Biochemist: The target is UPF0125 protein I596_2553 from Rhodanobacteraceae: MAEPSIRVEIAYADAAHQFLAEHRFAAGTTLAQALEASEVDRICRITWRTLAVGVWSRQAAPDTVLADGDRIEIYRPLKADPKDARRRRAAKGKPPRQP

The starting minibinder is: SEEEEEEGLTEEERRLRRRRRRARKLIARALEAGKEEEVFKVLVQIYREGDEEVLYDVPEEFPEYPFMATLISALLEEGEATAKYYFAIFMRPR

Structure prediction before any mutation:
């Protein structure tokens, strides 16, 4: 009997790198195993374990068992508001000098 | 008076709160229906309206859906065209 395999798409994009590739894995492969085998960290110069990951738009744990036709998505985070509200609050907390 | 200034800020604040509540409702409905494209359309509309504070609030309200943080980041840092490309190619709906 042929060993079953699954097809998994892996997706990541930022301004510097766009990674979209289909891989084949053994049935029972986890999300973490697939991402390590893909070498996405090296190719995109990221550390996927520090990023949110998911399957079809839903957050997923690294030990999630993949199914045939799954797409793993690695999500870049939202940076803090450039008009840093913390800085504006800190400036307001510094009373102006009064004559 | 400070009370008069607070009333003016309160009206502006009420408008922002109404927009946030509407955005939350639309996003929640789309997520319940599994319609990620509709979620993205709502995010684009908020971006076009210039409501950046509303956009920054969205990912915290829906932590199990981190794709929205990525799309919002793309909208704010790279613009609408790039965000549409990212959605269509790298985060396309099932």
């Amino acid at each position: 009997m042929a060993e079953p395999s699954i097809r998994v798409e892996i997706a990541y994009a930022d301004a510097a790198h766009q990674f979209l590739a289909e891989h084949r894995f053994a049935a029972g492969t986890t999300l973490a195993q697939a991402l390590e085998a893909s070498e996405v960290d090296r190719i995109c110069r990221i550390t996927w374990r520090t990023l949110a990951v998911g399957v079809w738009s839903r957050q997923a744990a690294p030990d999630t068992v993949l199914a045939d036709g799954d797409r793993i998505e690695i999500y870049r985070p939202l940076k803090a508001d450039p008009k840093d509200a913390r800085r504006r609050r800190a400036a307001k907390g510094k009373p102006p000098r009064q004559p | 008076s400070e009370e008069e200034e607070e009333e003016g800020l309160t009206e502006e604040e009420r408008r922002l709160r109404r927009r946030r509540r509407r955005a939350r409702k639309l996003i929640a409905r789309a997520l319940e229906a599994g319609k990620e494209e509709e979620v993205f359309k709502v995010l684009v509309q908020i971006y076009r309206e210039g409501d950046e504070e509303v956009l920054y609030d969205v990912p915290e309200e829906f932590p199990e859906y981190p794709f929205m943080a990525t799309l919002i980041s793309a909208l704010l840092e790279e613009g609408e065209a790039t965000a549409k490309y990212y959605f269509a190619i790298f985060m396309r709906p099932r």

Structural biologist: All structures and binding outcomes here are predicted, not measured.

Biochemist: Binder Y65 rests against target R58, and binder R94 against target W56. Is Y65W/R94T predicted to make binding less effective?

Structural biologist: Yes, far less. The tryptophan meets target L78 instead, while threonine keeps the W56 contact. Either replacement could be responsible. The parent sequence, our best so far, changes only when a mutant beats it.

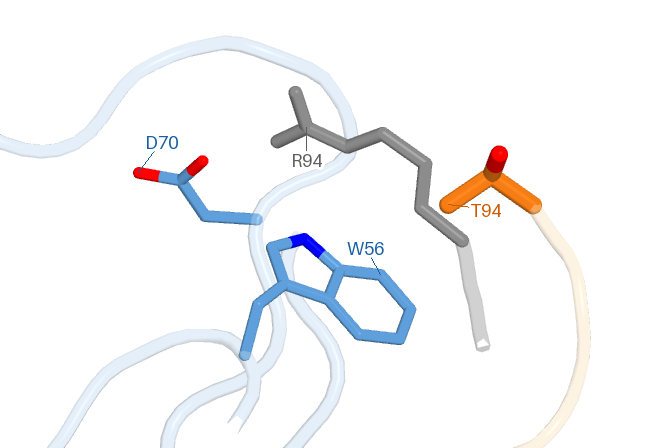
R94T with target W56 and D70; old side chains are gray, new ones orange and target residues blue. Throughout, dashed lines are the polar contacts of just the one model drawn; the description keeps to bonds found in a majority of the models.

Biochemist: Binder A88 has no steady contact, F90 nestles against target A11, A13 and Q18 through L20, and binder M91's backbone hydrogen-bonds to target R71. Would A88L/F90Y/M91V strengthen predicted binding?

Structural biologist: No, it would weaken. Valine only grazes R71, and tyrosine moves to target Y12 and E73 through Y75, hydrogen-bonding to the A13 and I74 backbones. Its hydroxyl may favor that new site.

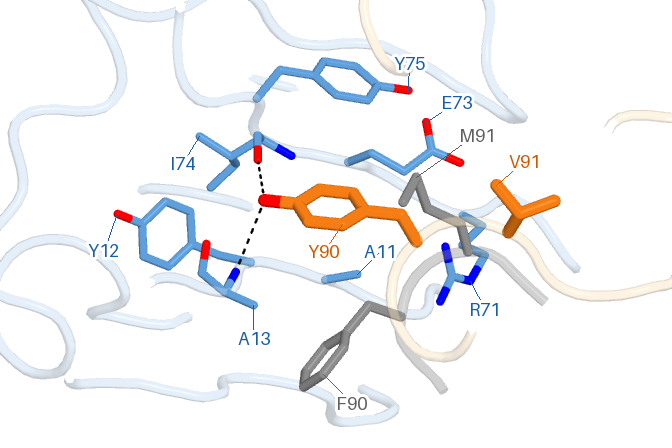
F90Y/M91V with target Y12, A13, R71 and I74.

Biochemist: Binder Y86 lies against target A13 and D14, hydrogen-bonding to D14's backbone. Is Y65E/Y86N/R94F expected to outperform the parent sequence?

Structural biologist: No, it falls far short. Asparagine only brushes target A13 and R76, probably lacking tyrosine's reach, and the other two lose steady contact.

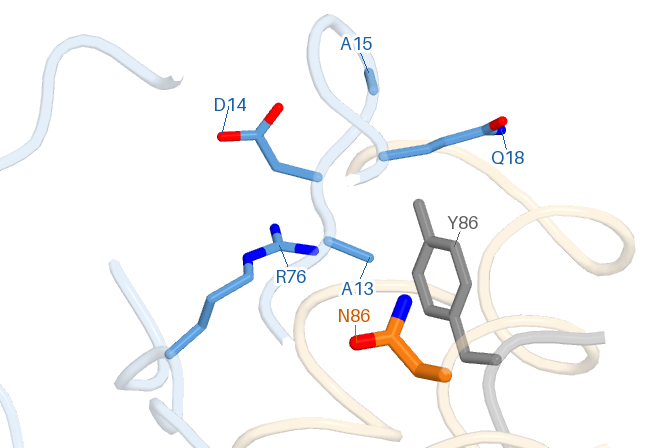
Y86N with target A13, D14 and R76.

Biochemist: Binder E36 salt-bridges target R58, binder E64 shares a backbone hydrogen bond with target Q59, and binder F67 touches target S57 and Y75. Does E36F/E64A/F67L reduce modelled binding?

Structural biologist: Yes. The bridge and backbone bond disappear, and leucine keeps only Y75, which may loosen the hold on this target loop.

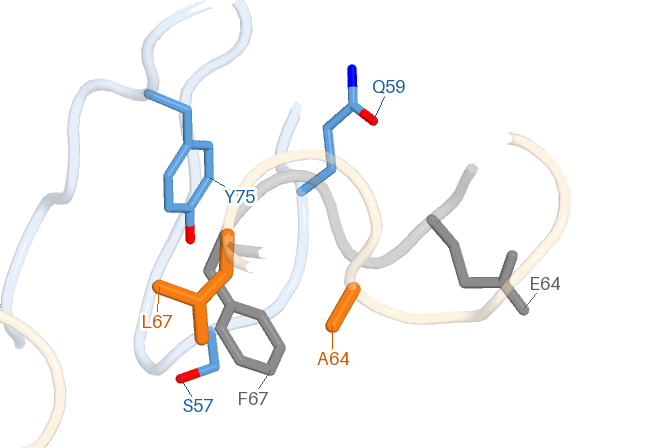
F67L/E64A with target S57, Q59 and Y75.

Biochemist: Binder Y56 covers target L78, D81 and P82; binder R92 salt-bridges target E9 and contacts R71. Would Y56I/R92A strengthen predicted binding?

Structural biologist: No, it would weaken greatly. Isoleucine hardly reaches L78, and alanine retains only a backbone bond to R71. Both are probably too short.

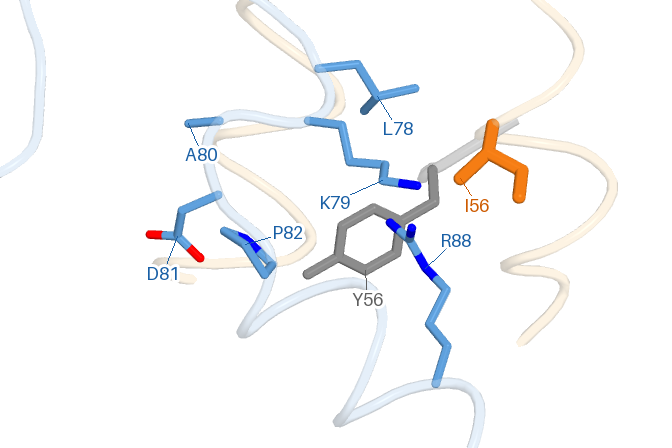
Y56I with target L78, D81 and P82.

Biochemist: Binder E78 touches target A15 and salt-bridges R76. Is E78H/F90Y predicted to beat the parent sequence?

Structural biologist: No, it underperforms. Tyrosine relocates as before, histidine forms no bridge, and target R76 also loses its bonds to binder S73 and E77. Removing negative charge beside that arginine plausibly hurts.

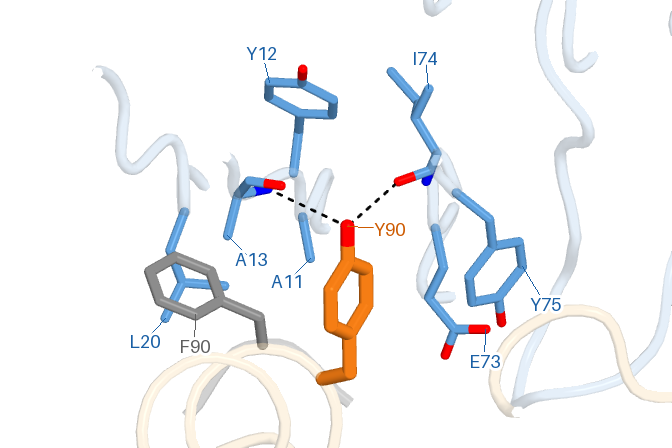
F90Y with target Y12, A13 and I74.

Biochemist: R92T/R94I replaces the binder's tail arginines, which contact target E9, R71 and W56. Is computed binding less effective?

Structural biologist: Yes, by far. No reliable bound arrangement emerges, so contacts cannot explain it.

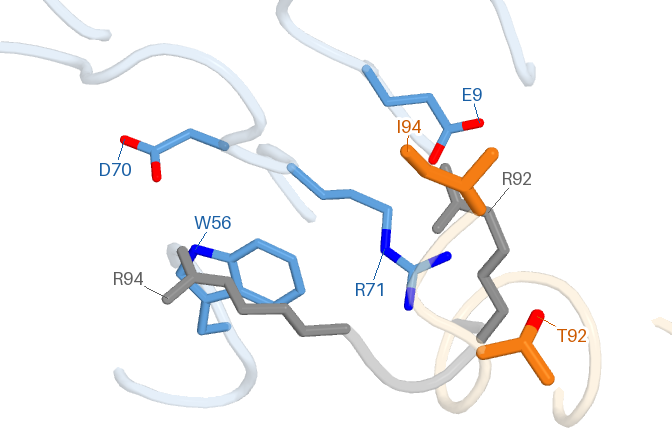
R92T/R94I with target E9, W56 and R71.

Biochemist: Binder L55 skims target L78, while binder E78 pairs with target R76. Would L55A/E78I be expected to bind more strongly?

Structural biologist: No, much more weakly. The binder's placement is uncertain, though isoleucine cannot supply glutamate's salt bridge.

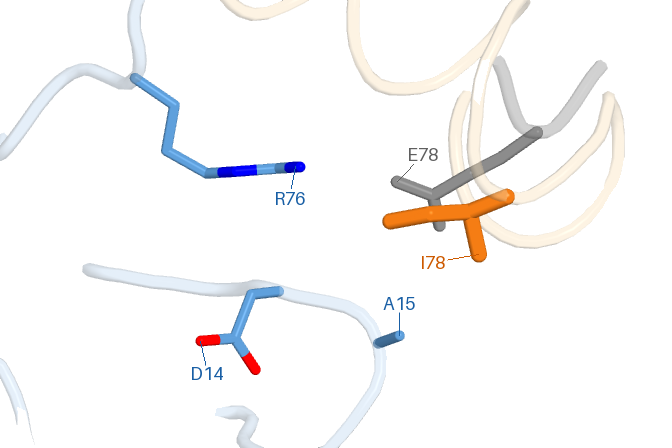
E78I with target D14, A15 and R76.

Biochemist: L55F/Y65R/R94E alters the binder beside target L78, R58 and W56, respectively. Does it outperform the parent sequence in prediction?

Structural biologist: No, it does far worse. None of the new residues makes steady contact. Like charges may keep the new arginine from target R58.

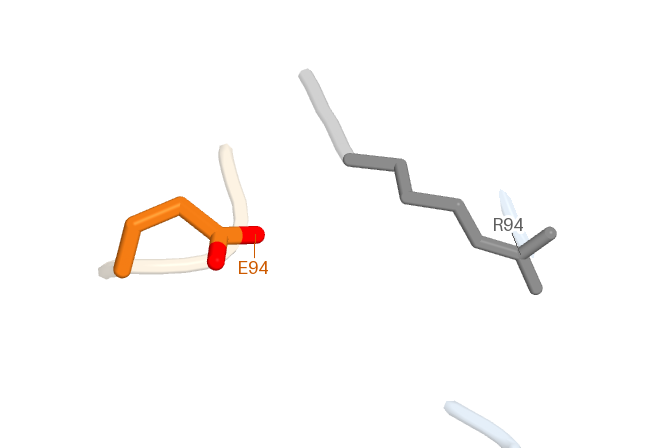
R94E, with the old binder laid onto the new pose and no target residue close enough to draw.

Biochemist: Does R92I/R94Y, beside target E9, R71 and W56, make predicted binding less effective?

Structural biologist: Yes, much less. Isoleucine makes only glancing contacts and tyrosine nothing steady. The tail seems to need arginine's reach or charge.

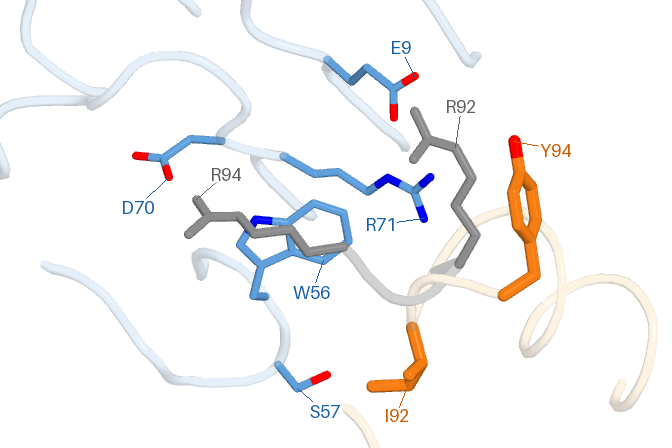
R92I/R94Y with target E9, W56 and R71.

Biochemist: Binder E77 salt-bridges target R76, and binder R94 leans on target W56. Would E77A/R94Y strengthen modelled binding?

Structural biologist: No, it would weaken sharply. The complex is too uncertain to read, but losing both contacts could contribute.

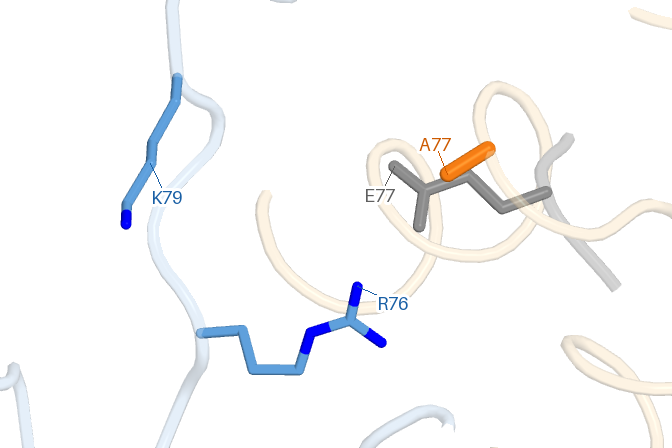
E77A with target R76 and K79.

Biochemist: Binder R20 and E52, in helices 2 and 4, have no steady target contact. Is R20Q/E52L predicted to outperform the parent sequence?

Structural biologist: Yes, and it becomes the new parent sequence. Neither new residue steadily touches the target, so the contacts leave the gain unexplained.

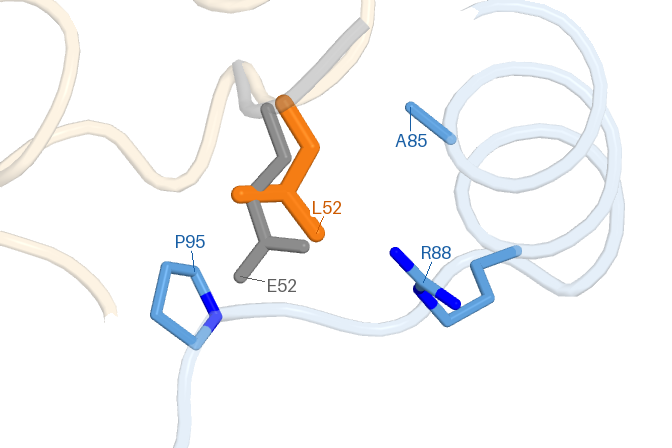
E52L with target A85, R88 and P95, the old binder laid onto the new pose.

Biochemist: Binder E53 grazes target R86, and binder F90 still occupies the patch around target A11 and L20. Does E53D/F90Y reduce predicted binding?

Structural biologist: No, it is about equal, so neither replacement is kept. Aspartate salt-bridges target R87, and tyrosine again reaches target I74. Tyrosine may be tolerated here, or the bridge may offset a cost.

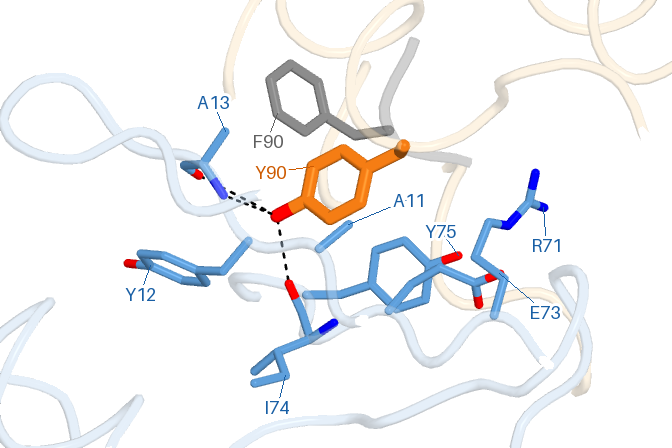
F90Y with target A11, Y12 and I74.

Biochemist: Binder A69 lightly touches target R76 and L78; binder T70 contacts target Y75 and hydrogen-bonds to R76's backbone. Would A69T/T70Q strengthen computed binding?

Structural biologist: No, it would weaken. Both new residues bond to that backbone, and glutamine also to target A13's. Burying larger polar groups may cost more than these bonds repay.

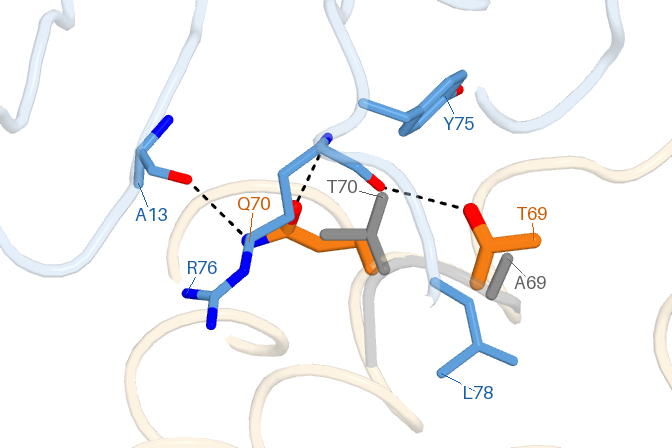
A69T/T70Q with target A13, Y75, R76 and L78.

Biochemist: Binder E36, in helix 3, touches target S57. Is E36P/E78H/F90Y expected to surpass the parent sequence?

Structural biologist: No, it trails badly. The binder shifts, proline loses S57, histidine loses the bridge to target R76, and tyrosine relocates. Proline may also disturb the helix.

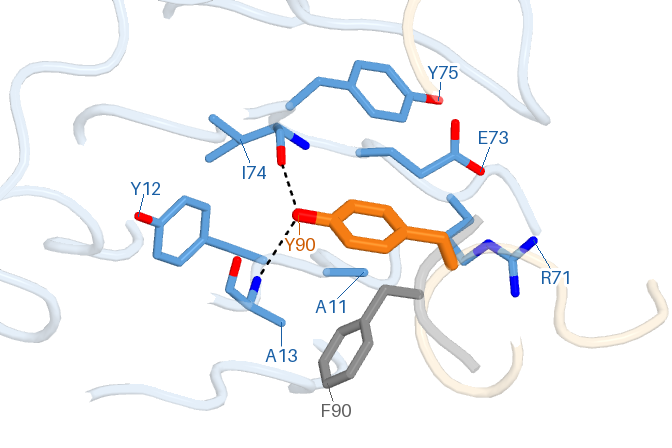
F90Y with target Y12, E73 and Y75.

Biochemist: Binder E53 lies near target R86, and binder F67 against target S57 and Y75. Does E53H/F67T impair predicted binding?

Structural biologist: Yes, severely. Histidine gains target D81 and K83, and threonine keeps both partners, but other binder residues lose contacts with target A52, S57 and Q59. The phenyl ring may support that surrounding packing.

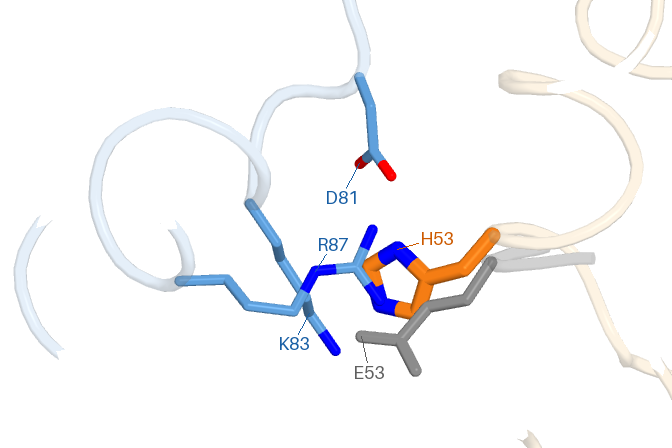
E53H with target D81, K83 and R87, the old binder laid onto the new pose.

Biochemist: Binder K25 in helix 2 and E61 in a loop lack steady contacts, while E53 just reaches target R86. Would K25R/E53D/E61D strengthen predicted binding?

Structural biologist: Yes, and all three are kept. None steadily contacts the target, but binder P63 takes over the backbone bond to target Q59, and binder P63 and E64 settle against target R58. The shorter D61 might reshape the binder's loop, though nothing isolates its effect.

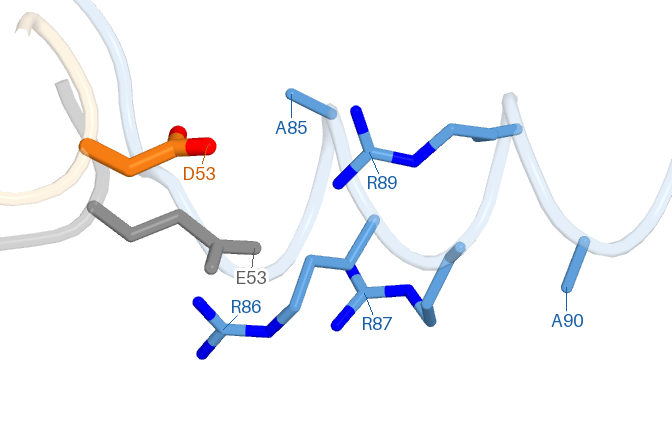
E53D with target A85, R86 and R87.

Biochemist: Which design is best overall?

Structural biologist: R20Q/K25R/E52L/E53D/E61D, predicted to bind far better than the start: SEEEEEEGLTEEERRLRRRQRRARRLIARALEAGKEEEVFKVLVQIYREGDLDVLYDVPEDFPEYPFMATLISALLEEGEATAKYYFAIFMRPR

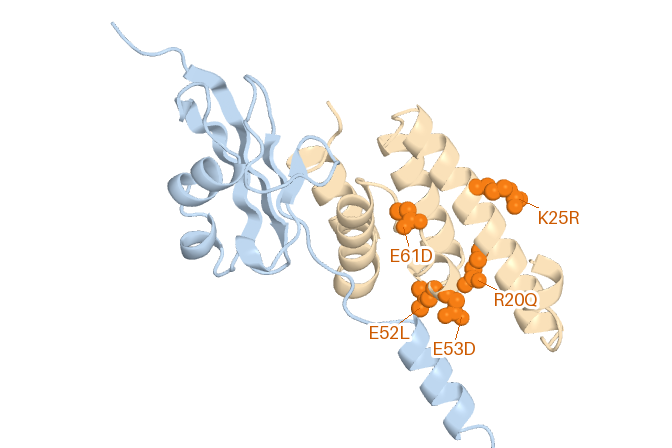
The final complex, with the target pale blue, the binder pale orange and changed side chains as orange spheres.

Biochemist: What does this target want from a binder?

Structural biologist: The predictions favor aromatic rings for broad packing: binder Y56 on target L78, binder F67 on target S57 and Y75, binder Y86 on target A13 and D14, and binder F90 on the patch around target A11 and L20. They favor acidic binder E77 and E78 around target R76, with compact A69 and T70 nearby on the binder, and tail arginines R92 and R94 beside target R71 and W56.

They argue against shrinking those rings, neutralizing those acids, or replacing binder Y65 or the tail arginines, although every mutant combines replacements, so individual roles remain inferences. Extra hydrogen bonds guarantee nothing. The predicted gains come from keeping the interface residues and changing positions with little or no target contact.